The target was a tetratricopeptide repeat protein from Flavobacterium sp., or possibly one domain of it: MKYFILTILFFTTAINAQKKTNPKVALDSTNYYIELANFHKKNNNFRSSQEYIQKAIEFAEIKKDIQAQADAYSFLGSVYFELKKIEDAIQTFDKSIKLYSTQKPSSNQAYALYNLGVCYVEMKDCSKAEFYFKGAENIYEIIEIPEAKEMVNLQKGIVYRAKGEN

The starting design was a 67-residue minibinder: SPSRRGPLTREERRLYDRALALERELRALEDRDADGDADDATRARADAVADELSRVLKEYAEVYDSD

Co-folded model of the target and the binder:
Amino acid sequence: MKYFILTILFFTTAINAQKKTNPKVALDSTNYYIELANFHKKNNNFRSSQEYIQKAIEFAEIKKDIQAQADAYSFLGSVYFELKKIEDAIQTFDKSIKLYSTQKPSSNQAYALYNLGVCYVEMKDCSKAEFYFKGAENIYEIIEIPEAKEMVNLQKGIVYRAKGEN
Amino acid sequence: SPSRRGPLTREERRLYDRALALERELRALEDRDADGDADDATRARADAVADELSRVLKEYAEVYDSD
Repeated sequence: MKYFILTILFFTTAINAQKKTNPKVALDSTNYYIELANFHKKNNNFRSSQEYIQKAIEFAEIKKDIQAQADAYSFLGSVYFELKKIEDAIQTFDKSIKLYSTQKPSSNQAYALYNLGVCYVEMKDCSKAEFYFKGAENIYEIIEIPEAKEMVNLQKGIVYRAKGEN
Repeated sequence: SPSRRGPLTREERRLYDRALALERELRALEDRDADGDADDATRARADAVADELSRVLKEYAEVYDSD
């Protein structure tokens, strides 16, 4: 299957790593581990990426930062997808989406819903795929993202092709 | 998102190699700290390496994403 998920960590939380929050080693910061996870994912080092994002999740949970938790779980879902662990990806994206549901609508939430839809296309469950694509579409409309029309067309094309290929 | 990427450019490769070298050094310094072998100089070096790694990762992402 050549359909692609979107990497969602473009990060309100990741980029201030040079801003040490403590005099201690910066490696304990959620943002630092997200940067390392992203670096390795961009270079197809998916197991290293998984290791670092799991550390980021631990720190986000200690801080009780729900947005960072949701973002990091969605990133982990995308790493599982790249590792061809689709069932793990589904469970991880589902956890992320539950966390996002307690927060204001966001493009990262929409991307997580889209990615979960793609996971269900991979599982040959077009009905569930359409359900989650509709969820993403609803978020695109609420927040009026610039790429909303393009994303809706992409989602329709994915479903159409998946149904025709069976 | 970068679902498929060609070979790294020369600049990307240089930054990638430097990031990996800094990552290895930081891991070794952290291992010394975890084993109780770290003094203040070791911790200060670890902080400096972590700062440099963060700068290199940021620069790599900027160069990578500019393509």

Two binder helices faced a largely helical site. From the first, Tyr16 and Ala19 rested against target Phe39, while Glu23 and Arg27 hydrogen-bonded to target Tyr52. From the second, Leu53, Leu57 and Tyr60 covered the target's hydrophobic strip of Tyr32, Leu36 and Phe39, and Tyr64 and Asp65 met target Lys42.

All structures and binding effects described here were predicted by computation, not measured. Each round mutated the best design so far, called the baseline, and was compared with it.

## Round 1: L57G

The predicted effect of L57G, in the second helix, was strongly negative. Binder Leu57 had nestled against target Glu35, Leu36 and Phe39, and with glycine there the binder could not be placed reliably. Glycine probably left a hydrophobic gap and loosened the helix. The baseline stayed.

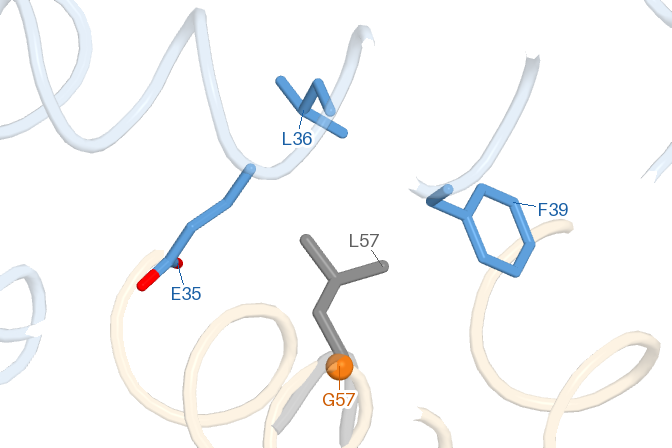
L57G beside target Glu35, Leu36 and Phe39, with the old side chain in gray, the new residue in orange and target residues in blue. The close-ups each come from a single predicted structure, whose polar contacts are dashed; the text counts only contacts that most of the models share.

## Round 2: D65A

D65A, at the end of the second helix, had a negative predicted effect. Binder Asp65 had formed a salt bridge with target Lys42, whereas alanine made no lasting contact. The charge pair therefore appeared useful, and Asp65 was kept.

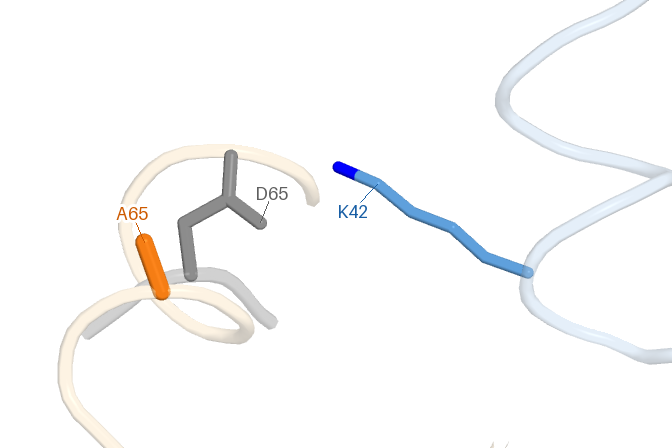
D65A beside target Lys42.

## Round 3: L26A, D33E and Y64W

Together, L26A, D33E and Y64W had a positive predicted effect. In the first helix, position 26 only grazed target Tyr32 before and after, and position 33 never engaged the target steadily. Binder Trp64 lay against target Lys42 as tyrosine had, but lost the hydrogen bond to its backbone, and the binder shifted.

A broad indole ring can cover the hydrocarbon stem of a lysine, though no single mutation could be credited. All three entered the baseline.

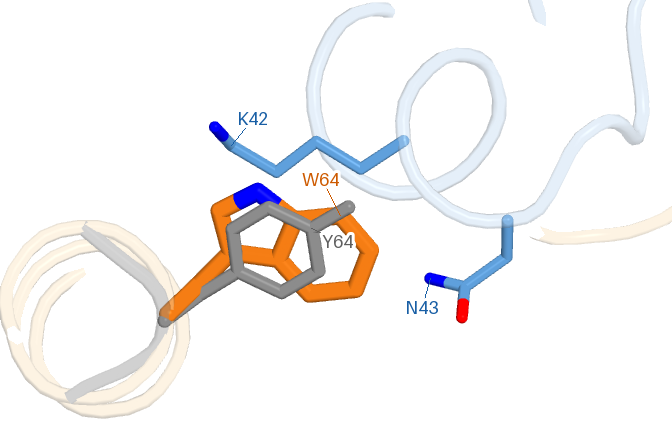
Y64W with target Lys42 and Asn43.

## Round 4: Y16L, S54Y and W64E

For Y16L, S54Y and W64E, the predicted effect was strongly negative. Binder Leu16 still met target Phe39 but no longer Asn43. Tyr54 exchanged serine's hydrogen bond to target Glu35 for packing against target Leu27, Asn31, Tyr32 and Glu35, and Glu64 replaced tryptophan's packing with a salt bridge to target Lys42.

As the binder moved, its Glu23 settled against target His40 and its Tyr60 lost a hydrogen bond to target Asn43. The gains apparently did not repay the losses, and the baseline held.

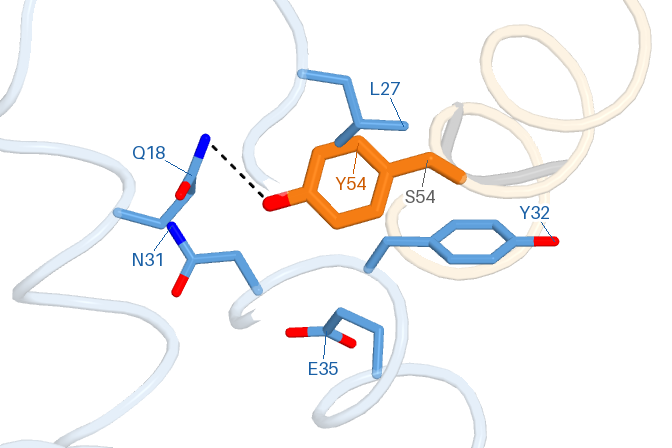
S54Y among target Gln18, Leu27, Asn31, Tyr32 and Glu35.

## Round 5: A19P, E30Q and L57F

Combining A19P, E30Q and L57F gave a large negative predicted effect. Binder Ala19 and Leu57 had both touched target Phe39, while Glu30 only brushed target Tyr33. The variant had no dependable bound arrangement and was dropped. A helix-disrupting proline and a bulky ring were both plausible causes, which this round could not separate.

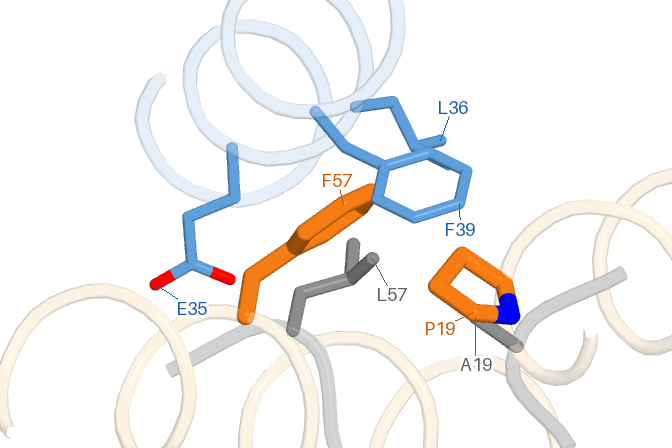
L57F and A19P near target Glu35, Leu36 and Phe39.

## Round 6: S3H

S3H, in the binder's N-terminal loop, was predicted to be neutral. Serine had skimmed target Asn44, and histidine found no steady partner. Elsewhere, binder Arg27 gained a salt bridge to target Glu51 without a net benefit. Ser3 remained.

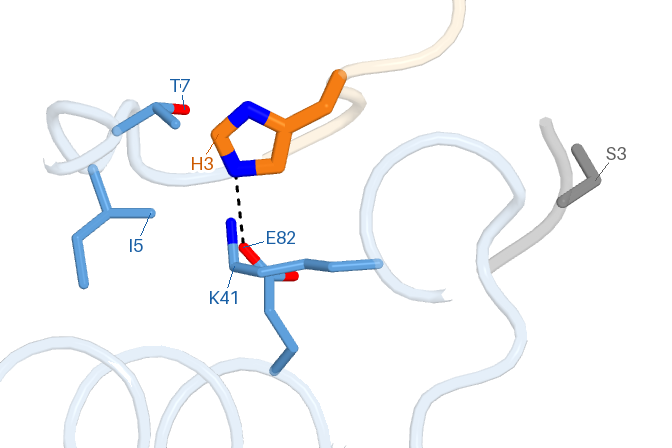
S3H with target Ile5, Thr7, Lys41 and Glu82.

## Round 7: L57F

On its own, L57F had a strongly negative predicted effect and was not kept. Phenylalanine touched target Glu35, Leu36 and Phe39 just as leucine had, but the binder shifted. Its Ser54 lost a hydrogen bond to target Glu35, and its Asp65 lost the salt bridge to target Lys42. Taken with the glycine result, this suggested a space fitted to leucine's size and shape.

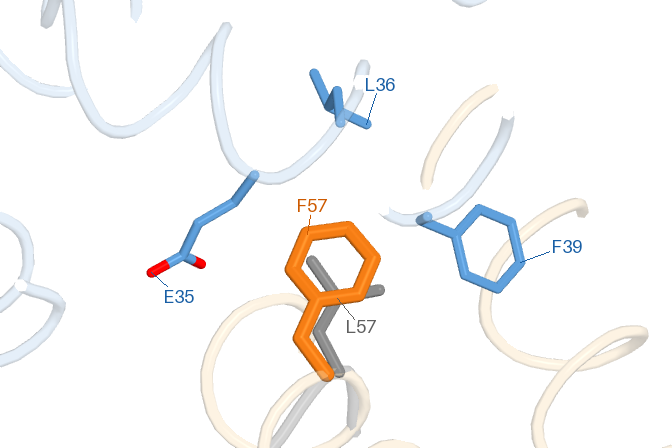
L57F against target Glu35, Leu36 and Phe39.

## Round 8: A19P

With A19P alone, the predicted effect was sharply negative. Binder Ala19 had sat against target Phe39, and the proline variant yielded no credible complex. Proline lacks the backbone NH needed for helical hydrogen bonding, so it probably distorted the first helix. Either this mutation or L57F could thus have accounted for round 5. Alanine stayed.

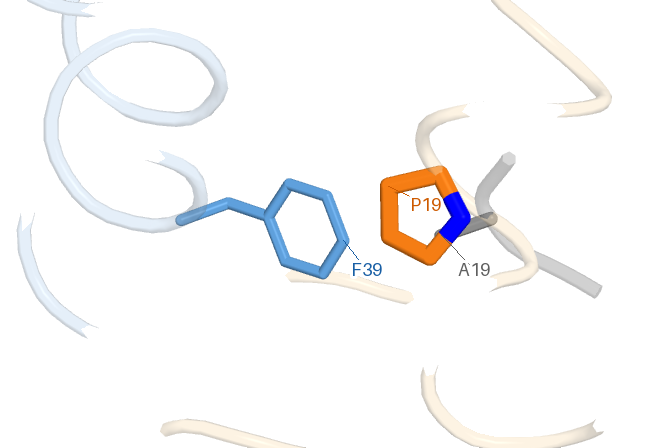
A19P beside target Phe39.

## Round 9: Y16S, L20I and L57F

Y16S, L20I and L57F produced a strongly negative predicted effect. All three original binder residues had leaned on target Phe39, and after their replacement the binder's position was uncertain. Because L57F was already damaging alone, little could be learned about the other two. None was retained.

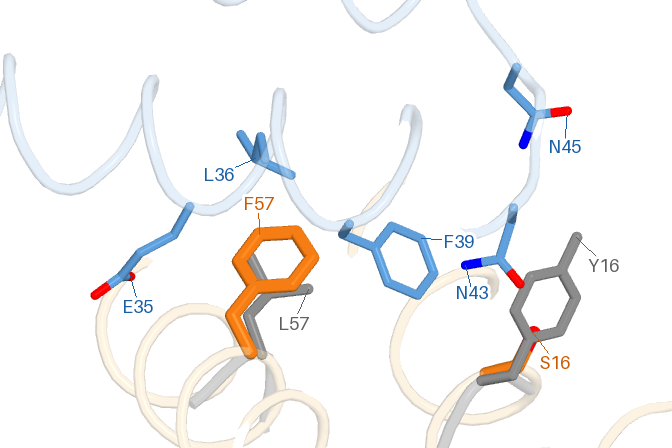
L57F and Y16S with target Glu35, Leu36, Phe39, Asn43 and Asn45.

## Round 10: L53Y

The mutation L53Y had a large negative predicted effect. Binder Leu53, one helical turn from Leu57, had fitted against target Tyr32 and Leu36. With tyrosine, no reliable complex emerged, perhaps because a longer ring with a polar tip was too bulky for this hydrophobic spot. The baseline kept leucine.

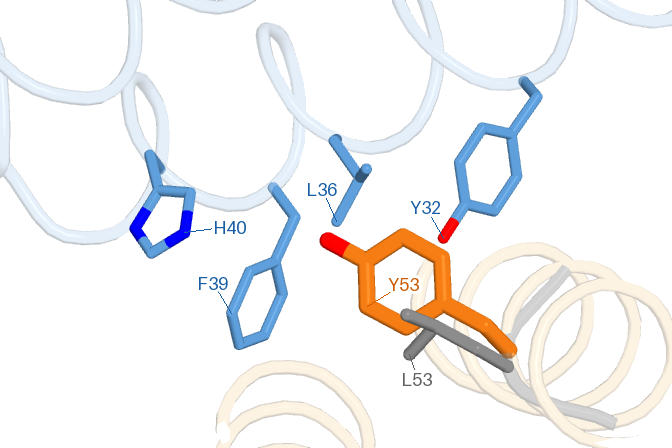
L53Y near target Tyr32, Leu36, Phe39 and His40.

## Round 11: E23M, E30R and L53F

When E23M, E30R and L53F were combined, the predicted effect was strongly negative. Binder Glu23 had hydrogen-bonded to target His40 and Tyr52, a role methionine fills poorly, whereas Glu30 was peripheral. Phe53 again put a ring where leucine had met target Tyr32 and Leu36. The variant could not be positioned with confidence and was discarded, leaving the blame unresolved.

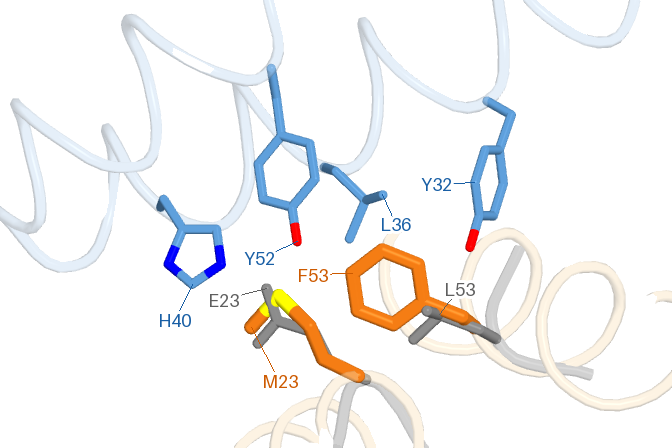
E23M and L53F with target Tyr32, Leu36, His40 and Tyr52.

## Round 12: A38G

A38G, in the loop between the binder's helices, had essentially no predicted effect. The binder shifted, but neither alanine nor glycine made a persistent target contact, which may explain the tolerance. The baseline was unchanged.

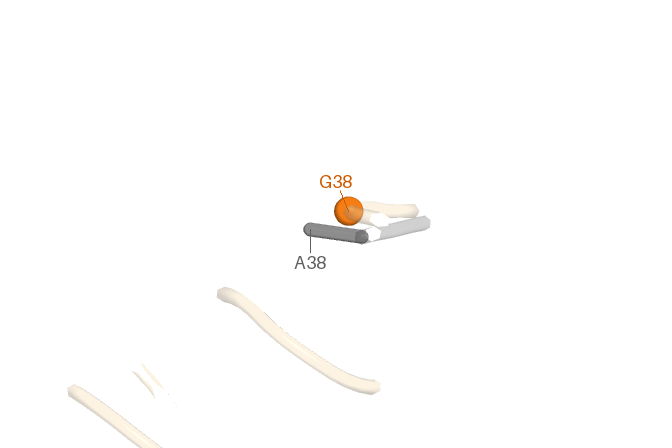
A38G, with no target residue near enough to be drawn.

## Round 13: T9S, A26L and W64F

The predicted effect of T9S, A26L and W64F was negative. Binder loop position 9 still had no steady partner, and restoring Leu26 removed a faint contact with target Tyr32. Phe64 stayed against target Lys42, but the binder moved and its Leu53 came away from target Tyr32. This was consistent with a preference for Ala26 or Trp64, without isolating either, and the baseline stood.

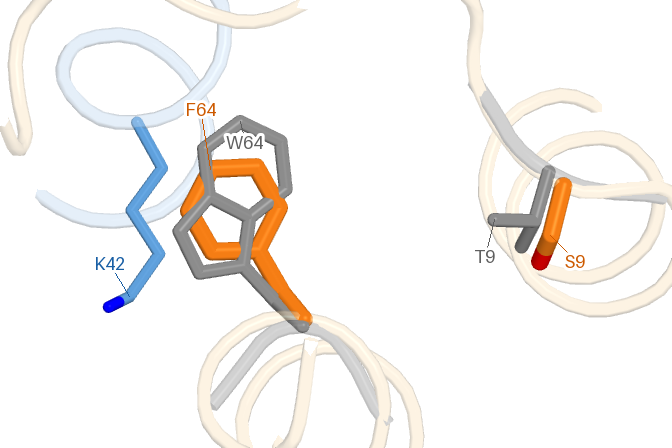
W64F and T9S, shown with target Lys42.

## Round 14: Y16L, A26E and A61M

Y16L, A26E and A61M together were strongly negative in predicted effect. Binder Tyr16 had spanned target Phe39 and Asn43, while Ala26 and Ala61 lightly touched target Tyr32 and Lys42, respectively. No trustworthy complex remained to explain the loss, and the set was dropped. Every replacement of Tyr16 so far had fared poorly, though always alongside other mutations.

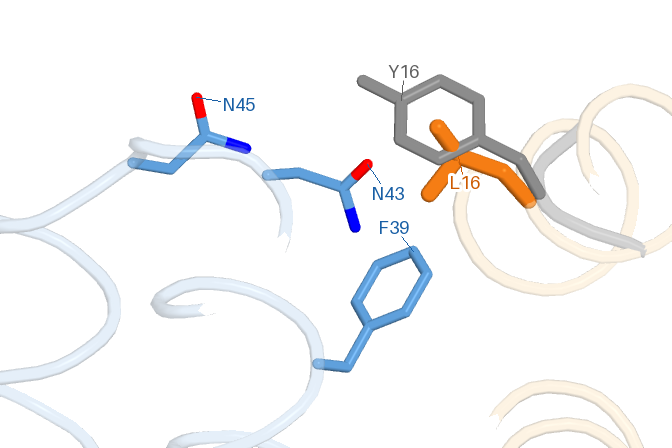
Y16L near target Phe39, Asn43 and Asn45.

## Round 15: A19L, E23I and L53I

For A19L, E23I and L53I, a large negative effect was predicted. The binder had no well-defined placement. Its Leu19 may have crowded target Phe39, and Ile23 could not supply glutamate's hydrogen bonds to target His40 and Tyr52. Ile53, branched nearer the backbone than leucine, may have fitted target Tyr32 and Leu36 less well. None was carried forward.

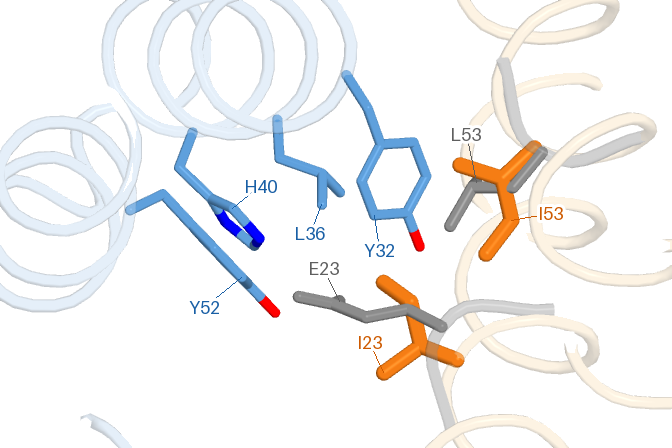
E23I and L53I with target Tyr32, Leu36, His40 and Tyr52.

## Round 16: D51R

D51R, in the second helix, had a positive predicted effect. Binder Asp51 had lacked a stable target contact, whereas arginine hydrogen-bonded to the backbone of Val25 in a target loop, and the binder shifted. Arginine's length and hydrogen-bond donors probably let it reach a partner unavailable to aspartate. The mutation joined the baseline.

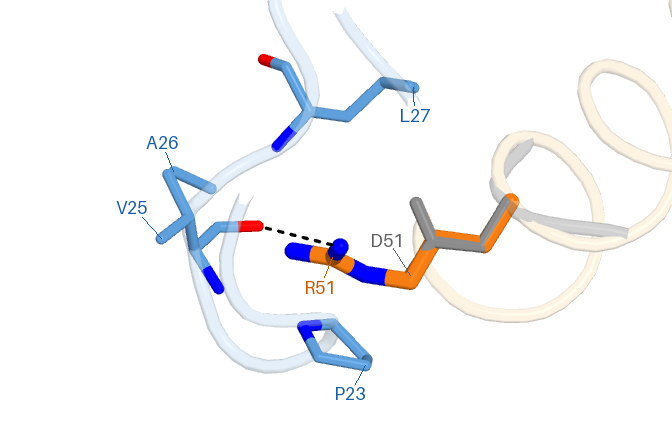
D51R beside target Pro23, Val25, Ala26 and Leu27.

## The resulting design

The best design overall came from round 16: SPSRRGPLTREERRLYDRALALEREARALEDREADGDADDATRARADAVARELSRVLKEYAEVWDSD

It carried L26A, D33E, D51R and Y64W. Their combined predicted effect relative to the start was strongly positive, and the interface was modelled with confidence.

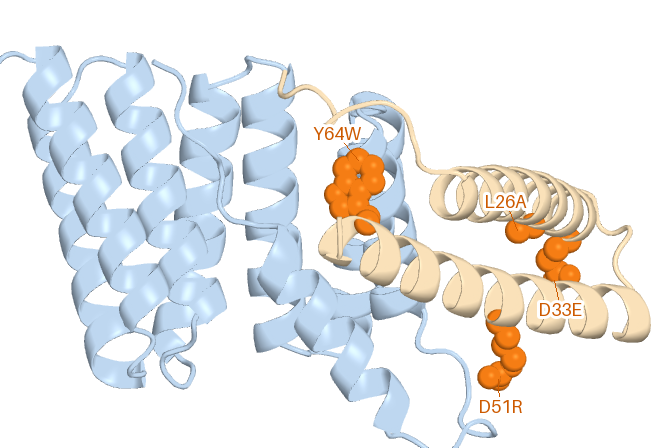
The final complex, with the target in pale blue, the binder in pale orange and side chains that differ from the start as orange spheres.

The predictions favored a closely fitted hydrophobic center, with binder leucines at 53 and 57 over the target's Tyr32, Leu36 and Phe39 strip, and a small, helix-friendly alanine at 19. Binder Tyr16, Leu20 and Tyr60 completed the surroundings of target Phe39, and Glu23 supplied hydrogen bonds to target His40 and Tyr52, although none of these was tested alone.

At the edges, they favored an acidic residue at binder position 65 for target Lys42, and arginine at 51 to reach the backbone of target Val25. Tryptophan at 64 and alanine at 26 were supported only as part of a group, while the loop mutations at 3 and 38 made little difference. Above all, the predictions favored adding contacts at the rim while avoiding glycine at 57, proline at 19 and aromatic rings in place of the central leucines.